Oily side chains are best hidden from water, while charges and backbone polar groups are costly to bury without a partner. The site on this target, a DUF1064 domain-containing protein, mixed all three across its strands and loops, so a binder had to reconcile their demands on one surface.

The target sequence was: MKKQIQALGRLKTGQMNKTESAYCQHLELRKRAGEIAWYRFEGIKLRLADNTFYTPDFAVMLATGEMELHEVKGFWTDDARVKTKVAADQYPFRIIGVTVKPKKAGGGWNIEEF

The starting minibinder, 73 residues long, was: GTTLYKFEMSITPIDPKDAHKNFEVFNNFILVFKDKSPEEIEKELKELRETLKQAQKSFKKNGWELKVTIEKQ

Computed backbone of the complex, before any changes:
């Protein structure tokens, strides 16, 4: 028997792309540093309108008890930006846009609050 | 081993006049503790519950009721 192959549908739930995985490692470091109490990939699903939902990439609870939702993008589309703005306007969560900072700019992450 | 907890959270307006502002927040998921002792898990859950109490105070101050349940599976 070959190594166990997980059911693809179940594996797709909670799967991260490369950029999200890198950001997840960043969040884990912050948790170990005591800044984050808890985080979860796709941990909160917001209703924006009738039959319209938005699941930010990460739900993050700071050690202070503040909740943030982090949306990680390689690049922003107009549609994604609109959903993010609508969610930020409707819900009491700080919604943070995250993009990769170029190596020549020191690397790391650019943060945009919505 | 692996120990699982179900985490559910709901957020609703406190003032009945704001009931029309009640947006659905779908947030149930599993907390996974892999290869952690019962004592380590208890410590992490205690810290999480304390942080949730602070979050509840913050939400309440802003006019929202935050309810959270954490249940071992």
């Amino acid at each position: 028997m070959k190594k166990q192959i997980q059911a693809l549908g179940r594996l797709k739930t909670g799967q991260m792309n490369k950029t999200e995985s890198a950001y997840c490692q960043h969040l884990e470091l912050r948790k170990r540093a005591g800044e984050i109490a808890w985080y979860r990939f796709e941990g909160i699903k917001l209703r924006l309108a009738d039959n319209t939902f938005y699941t930010p990439d990460f739900a993050v609870m700071l050690a202070t008890g503040e909740m943030e939702l982090h949306e990680v993008k390689g690049f922003w589309t107009d549609d994604a930006r609109v959903k993010t703005k609508v969610a930020a306007d409707q819900y009491p969560f700080r919604i943070i846009g995250v993009t990769v900072k170029p190596k020549k700019a020191g690397g790391g992450w650019n943060i945009e609050e919505f | 081993g692996t120990t699982l907890y179900k985490f559910e959270m709901s957020i609703t307006p406190i003032d009945p006049k704001d009931a029309h502002k009640n947006f659905e927040v779908f947030n149930n998921f599993i907390l996974v503790f892999k290869d952690k002792s019962p004592e380590e898990i208890e410590k992490e859950l205690k810290e999480l519950r304390e942080t949730l109490k602070q979050a509840q105070k913050s939400f309440k101050k802003n006019g929202w009721e935050l309810k959270v349940t954490i249940e071992k599976q």

All structures and outcomes here were computed, and no affinity was measured. Each candidate was built from the working design, the best-ranked sequence up to that point, and compared with it. Mutations were always in the binder.

## Candidate 1: position 30

With serine in place of Ile30, the candidate ranked far better and became the working design. The starting binder could not be placed reliably on the target, whereas this one could. Ser30, on the binder's third strand, made no consistent target contact, so the contacts did not explain the gain. Trading an oily side chain for a small polar one may have acted through the binder's own fold.

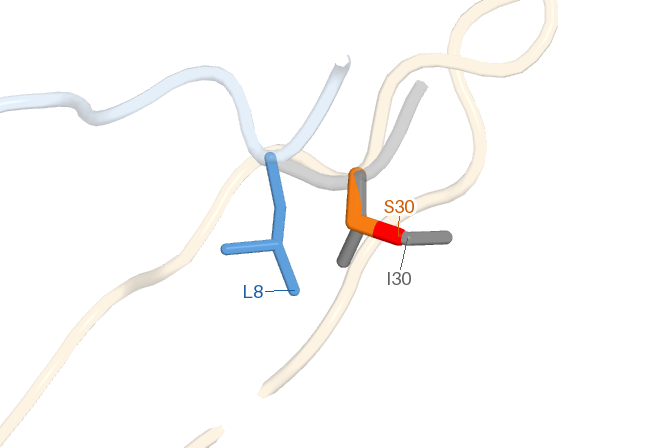
Serine (orange, new) in place of Ile30 (gray, old) with target Leu8 (blue), the earlier binder overlaid on the new pose. In every panel, a dashed line is a polar contact in that particular model; a bond that most other predictions lack is treated as absent in the text.

## Candidate 2: position 30

Methionine in place of Ser30 ranked worse, so serine stayed. Neither residue held a lasting contact with the target. Elsewhere, binder His20 gained a backbone hydrogen bond to target Arg47 and binder Lys21 settled against target Tyr91, additions that left the decline unexplained.

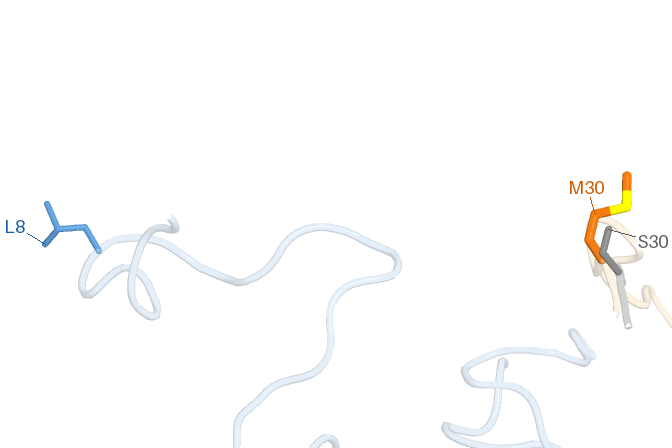
Methionine in place of Ser30, shown with target Leu8.

## Candidate 3: positions 22 and 26

Glycine in place of Asn22, together with serine in place of Phe26, ranked worse and was set aside. On the binder's second strand, Asn22 had made a backbone hydrogen bond to target Tyr91; glycine only grazed that residue and target Arg47. In the following binder loop, position 26 lost its backbone pairing with target Gly43. Added flexibility may have loosened this stretch, but the blame could not be assigned to either mutation.

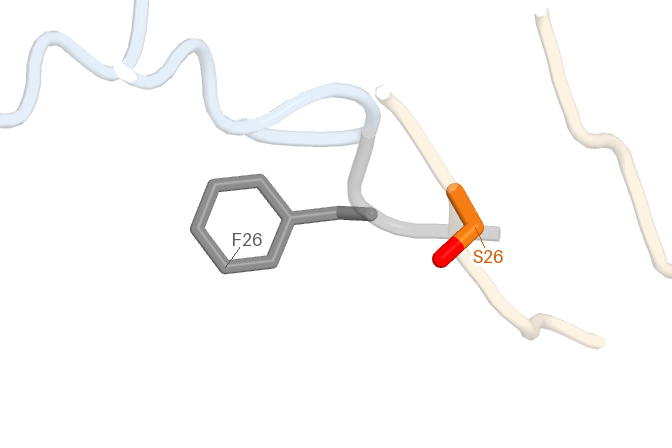
Serine in place of Phe26, with the earlier binder overlaid on the new pose.

## Candidate 4: positions 25 and 32

This candidate carried leucine in place of Val25 and tyrosine in place of Val32, and it ranked worse. Val25, on the second strand, had brushed target Gly43 and Ile44, and the longer leucine rested against Ile44. Position 32, on the third strand, had no stable target contact either way. Losing two strand-favoring valines may have outweighed the extra packing. Neither mutation was kept.

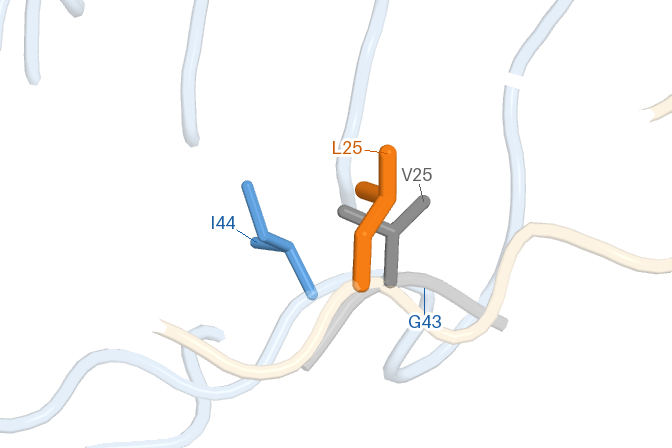
Leucine in place of Val25, with target Gly43 and Ile44.

## Candidate 5: position 44

Valine in place of Glu44 ranked far worse and was dropped. The glutamate, on the binder's helix, had no persistent target contact, yet without it the binder's placement became uncertain. Valine suits helices less well than glutamate does, a possible cause where the contacts offered none.

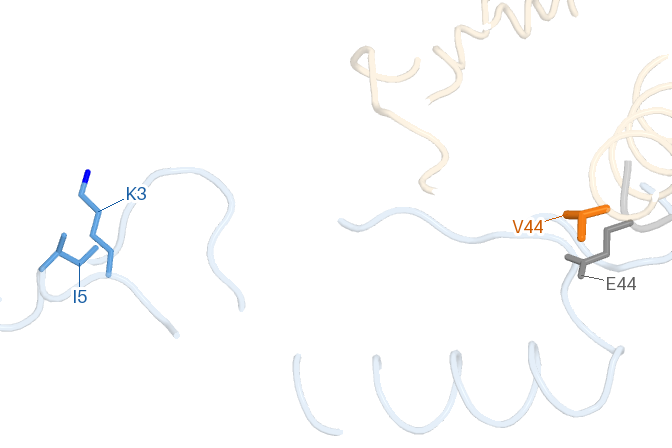
Valine in place of binder Glu44, with target Lys3 and Ile5.

## Candidate 6: position 51

Putting glutamine in place of Thr51 made the ranking far worse. From the helix, threonine had nestled against target Ala37, Met61 and Ala63 and hydrogen-bonded to the Ala63 backbone. Glutamine kept the alanine contacts but lost Met61 and the hydrogen bond, and the binder shifted. Threonine was retained; its closely spaced methyl and hydroxyl groups probably fitted this spot better than a long amide.

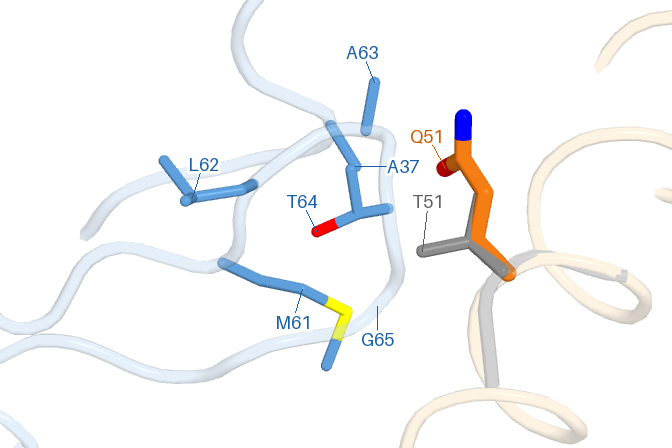
Glutamine in place of Thr51, with target Ala37 and Met61 through Gly65.

## Candidate 7: position 26

Glutamate in place of Phe26 ranked worse and was not kept. The binder loop lost its backbone hydrogen bond with target Gly43, leaving only a glancing touch. Side chains influence the shape a backbone adopts, which may be how this mutation broke a bond that involved no side-chain atoms.

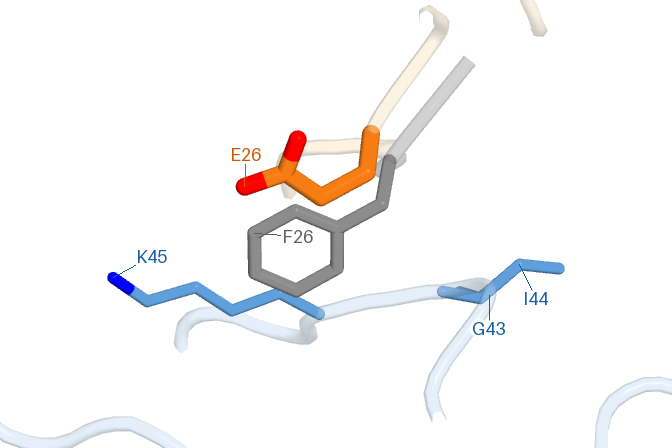
Glutamate in place of Phe26 with target Gly43, Ile44 and Lys45, the earlier binder overlaid on the new pose.

## Candidate 8: position 54

The ranking held about level with lysine in place of Gln54, and the working design stood. On the helix, glutamine had skimmed target Thr64 and Gly65, while lysine lay against Thr64. Binder Asn22 also lost its backbone hydrogen bond to target Tyr91, so a gain and a loss may have offset each other.

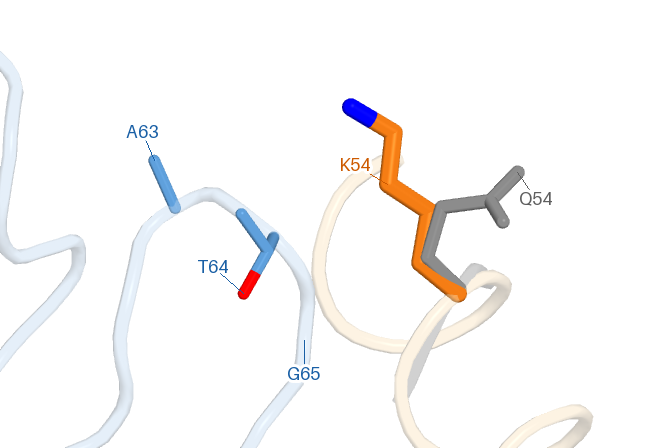
Lysine in place of Gln54, with target Ala63, Thr64 and Gly65.

## Candidate 9: position 23

Isoleucine in place of Phe23 ranked better and was carried forward. Phenylalanine, on the second strand, had contacted target Leu46 and Tyr91; isoleucine kept those partners and added target Phe93. Binder His20 also gained a backbone hydrogen bond to target Arg47, and binder Lys21 met target Tyr91. A compact, branched side chain plausibly let the strand sit more snugly on this hydrophobic patch.

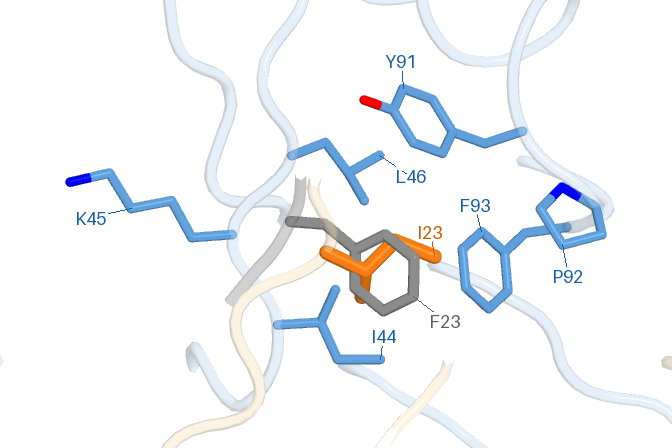
Isoleucine in place of Phe23, with target residues including Leu46, Tyr91 and Phe93.

## Candidate 10: positions 23 and 55

Combining valine in place of Ile23 with tryptophan in place of Ala55 gave a far worse ranking, and both were discarded. Ile23 had met target Leu46, Tyr91 and Phe93, and Ala55, on the helix, had fitted against target Met61 and Gly65. Afterward, no dependable arrangement of the complex emerged. Tryptophan may have crowded a tight space, though the shorter valine could also have weakened the packing.

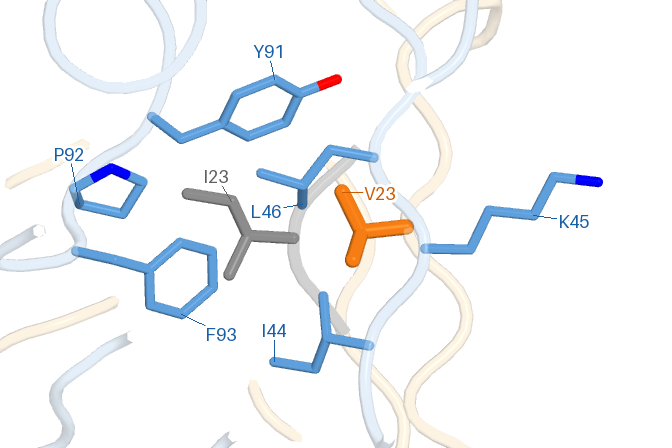
Valine in place of Ile23, with target residues including Leu46, Tyr91 and Phe93.

## Candidate 11: position 9

Threonine in place of Met9 ranked far worse, so methionine remained. From the binder's first strand, methionine had reached target Trp38 and Met67, whereas threonine held on to neither. It was probably too short and polar for that oily surface, and new packing between binder Asn22 and target Arg47 did not make up the difference.

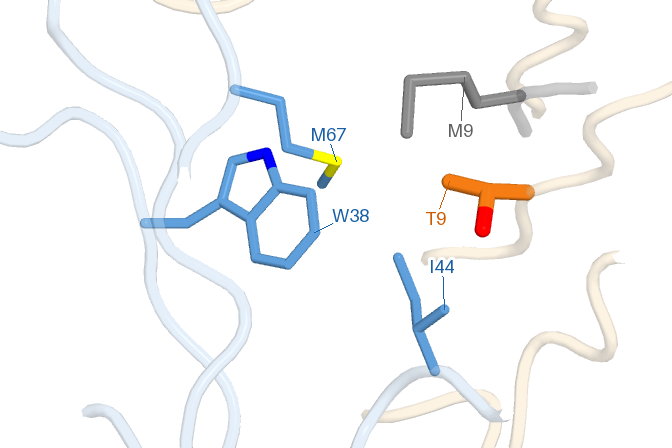
Threonine in place of Met9, with target Trp38, Ile44 and Met67.

## Candidate 12: positions 24 and 26

With aspartate in place of both Glu24 and Phe26, the candidate ranked better and became the working design. Position 24, on the second strand, kept its backbone pairing with target Lys45. Position 26 still bonded to and rested on target Gly43 but no longer leaned on Lys45, and binder Met9 lost contact with target Met67. These losses did not explain the improvement. Aspartate often suits tight turns, which might distinguish it from the glutamate tried at 26, but this pair alone could not show which mutation helped.

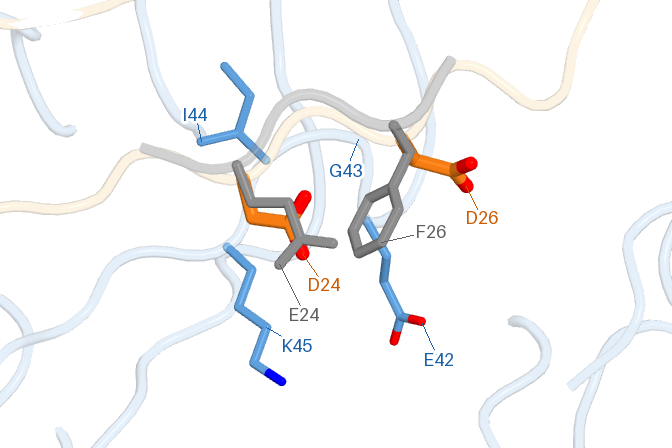
Aspartate in place of Glu24 and Phe26, with target Glu42 through Lys45.

## Candidate 13: positions 11 and 20

Tyrosine in place of Ile11 plus aspartate in place of His20 ranked far worse, and neither was adopted. Ile11, on the first strand, had pressed against target Phe93, while His20, in a loop, had made a backbone hydrogen bond to target Arg47. The mutated binder could not be positioned with confidence. A bulky ring, a new charge in the loop, or both could have been responsible.

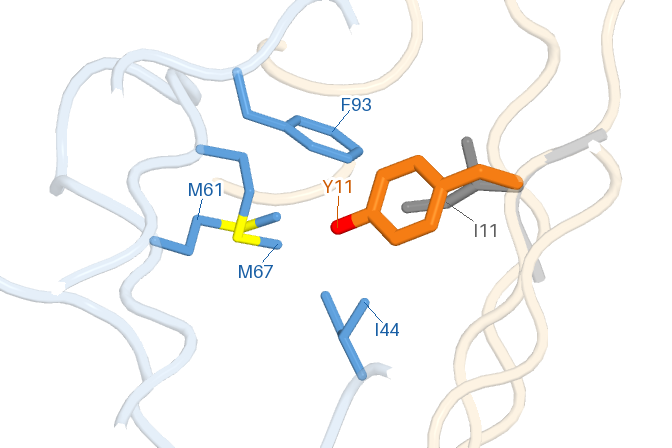
Tyrosine in place of Ile11, with target Ile44, Met61, Met67 and Phe93.

## Candidate 14: positions 24 and 54

Glutamate in place of Asp24 and lysine in place of Gln54 left the ranking essentially unchanged. Glu24 kept the backbone pairing with target Lys45 and also lay against it, Lys54 firmed up a light contact with target Thr64, and binder Met9 regained target Met67. The extra packing brought no clear predicted benefit, and the working design was retained.

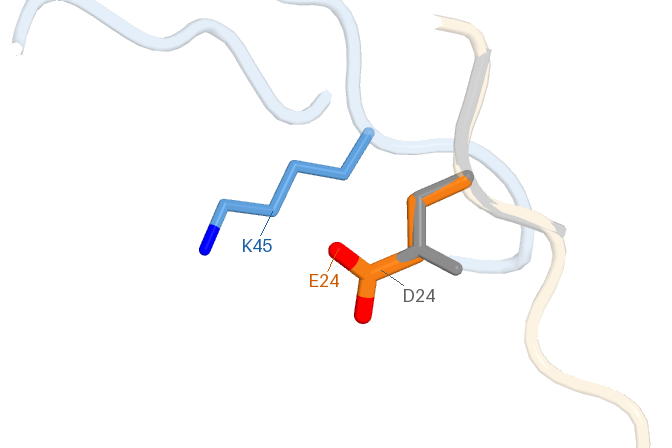
Glutamate in place of Asp24, with target Lys45.

## Candidate 15: position 24

On its own, glutamate in place of Asp24 ranked about the same, so aspartate stayed. Again the backbone bond with target Lys45 survived, packing on that lysine appeared, and binder Met9 reached target Met67. Since undoing this half of candidate 12 made little difference, Asp26 was the likely source of that earlier gain.

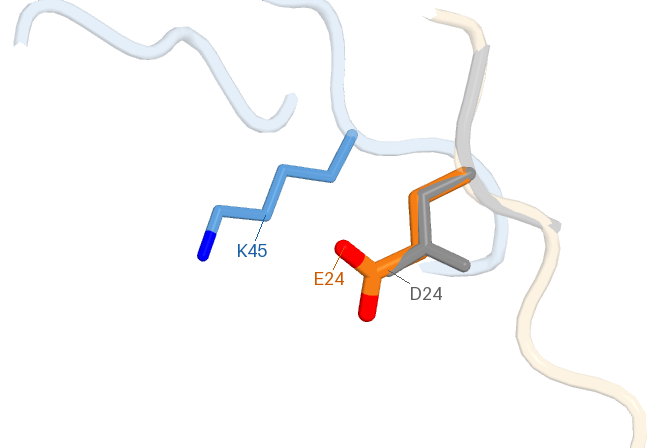
Target Lys45 and the binder's glutamate in place of Asp24.

## Candidate 16: positions 11 and 21

Pairing tyrosine in place of Ile11 with asparagine in place of Lys21 produced a far worse ranking, and the pair was rejected. Ile11 had contacted target Phe93, while Lys21, in the loop, had hydrogen-bonded to the backbone of target Gln90 and lain against target Tyr91. The new complex was too uncertain to interpret. Tyr11, shared with candidate 13, was the natural suspect, although it was never tested alone.

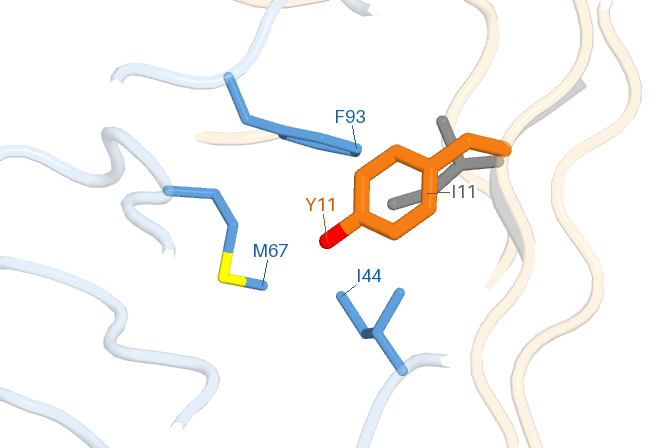
Tyrosine in place of Ile11, with target Ile44, Met67 and Phe93.

## Candidate 17: position 59

Glycine in place of Phe59 ranked worse and was left behind. The ring had extended from the helix onto target Met67, Pro92 and Phe93. Glycine lost those contacts, though binder Asn22 gained packing on target Arg47. The cost probably came from uncovering hydrophobic surface, perhaps along with glycine's tendency to loosen helices.

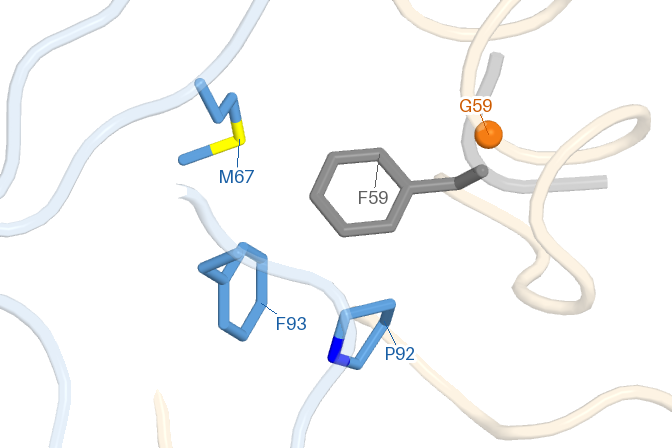
Glycine in place of Phe59, with target Met67, Pro92 and Phe93.

## Candidate 18: position 54

Lysine in place of Gln54, now alone on the updated working design, ranked roughly level and was not taken up. A faint touch on target Thr64 and Gly65 again became packing on Thr64. As in candidates 8 and 14, this helix position seemed to accept either long, polar side chain.

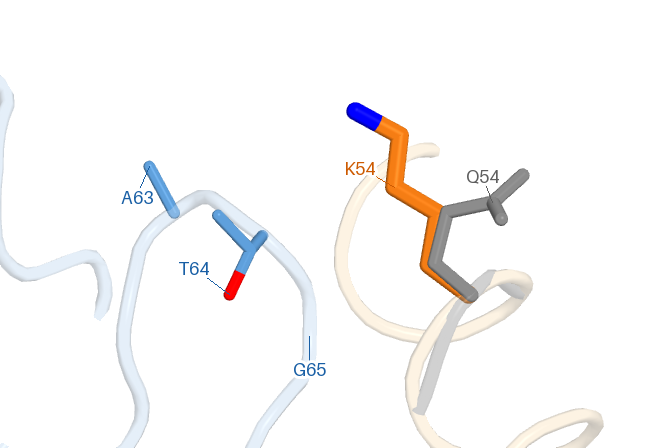
Lysine in place of Gln54, shown with target Ala63 through Gly65.

## Candidate 19: position 22

Leucine in place of Asn22 made little difference to the ranking, and asparagine stayed. Both residues paired with the backbone of target Arg47 and made a backbone hydrogen bond to target Tyr91, while leucine added packing on Arg47. The backbone appeared to matter more here than the choice between these side chains.

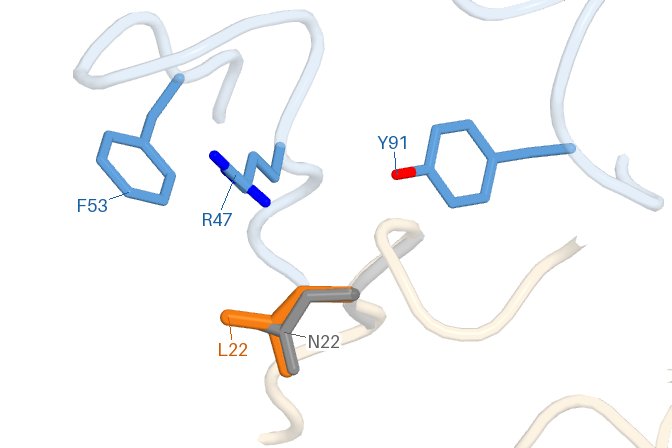
Leucine in place of Asn22, with target Arg47, Phe53 and Tyr91.

## What the predictions favored

The best design overall was candidate 12, which ranked far better than the start and had a confidently predicted interface. It carried isoleucine in place of Phe23, aspartate in place of Glu24 and Phe26, and serine in place of Ile30.

Its sequence was: GTTLYKFEMSITPIDPKDAHKNIDVDNNFSLVFKDKSPEEIEKELKELRETLKQAQKSFKKNGWELKVTIEKQ

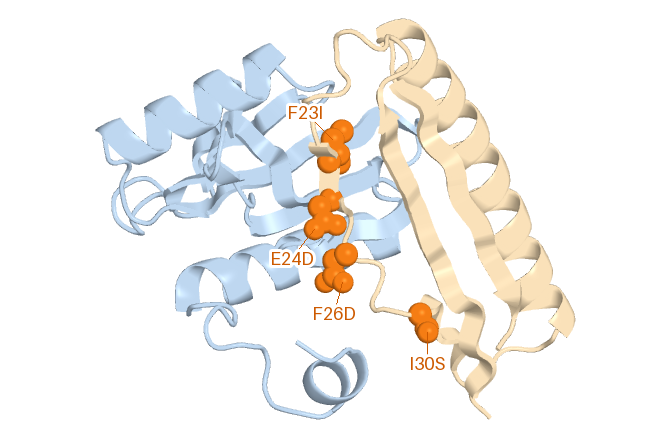
The final complex, with the target in pale blue, the binder in pale orange and side chains that differ from the start as orange spheres.

The predictions favored a binder that paired its backbone with the target's, joining binder positions 22, 24 and 26 to target Arg47, Lys45 and Gly43, respectively. Asparagine or leucine served at 22 and either acidic residue at 24, while aspartate appeared best at 26. Binder His20 and Lys21 extended the hydrogen bonding to target Arg47 and Gln90.

Beside that seam, the models preferred hydrophobic side chains of fitting size: branched isoleucine at 23 against target Leu46 and Tyr91 through Phe93, long methionine at 9 against target Trp38, an aromatic ring at 59, and probably isoleucine at 11. Compact Thr51 and Ala55 seated the helix on target Met61. Binder Phe7, Phe29, Leu52 and Trp64 completed the packing but were never varied. Away from direct contact, serine was favored at 30 and glutamate at 44.

The predictions argued against shrinking Met9 or Phe59, lengthening Thr51 to glutamine, putting glutamate at 26, and placing oily residues at 30 or 44. Large rings at 11 and 55 and glycine at 22 also looked risky, though each appeared only alongside another mutation. Extra packing at 22, 24 or 54 earned little, so the favored approach was to preserve the backbone pairing and match each hydrophobic side chain to the space available.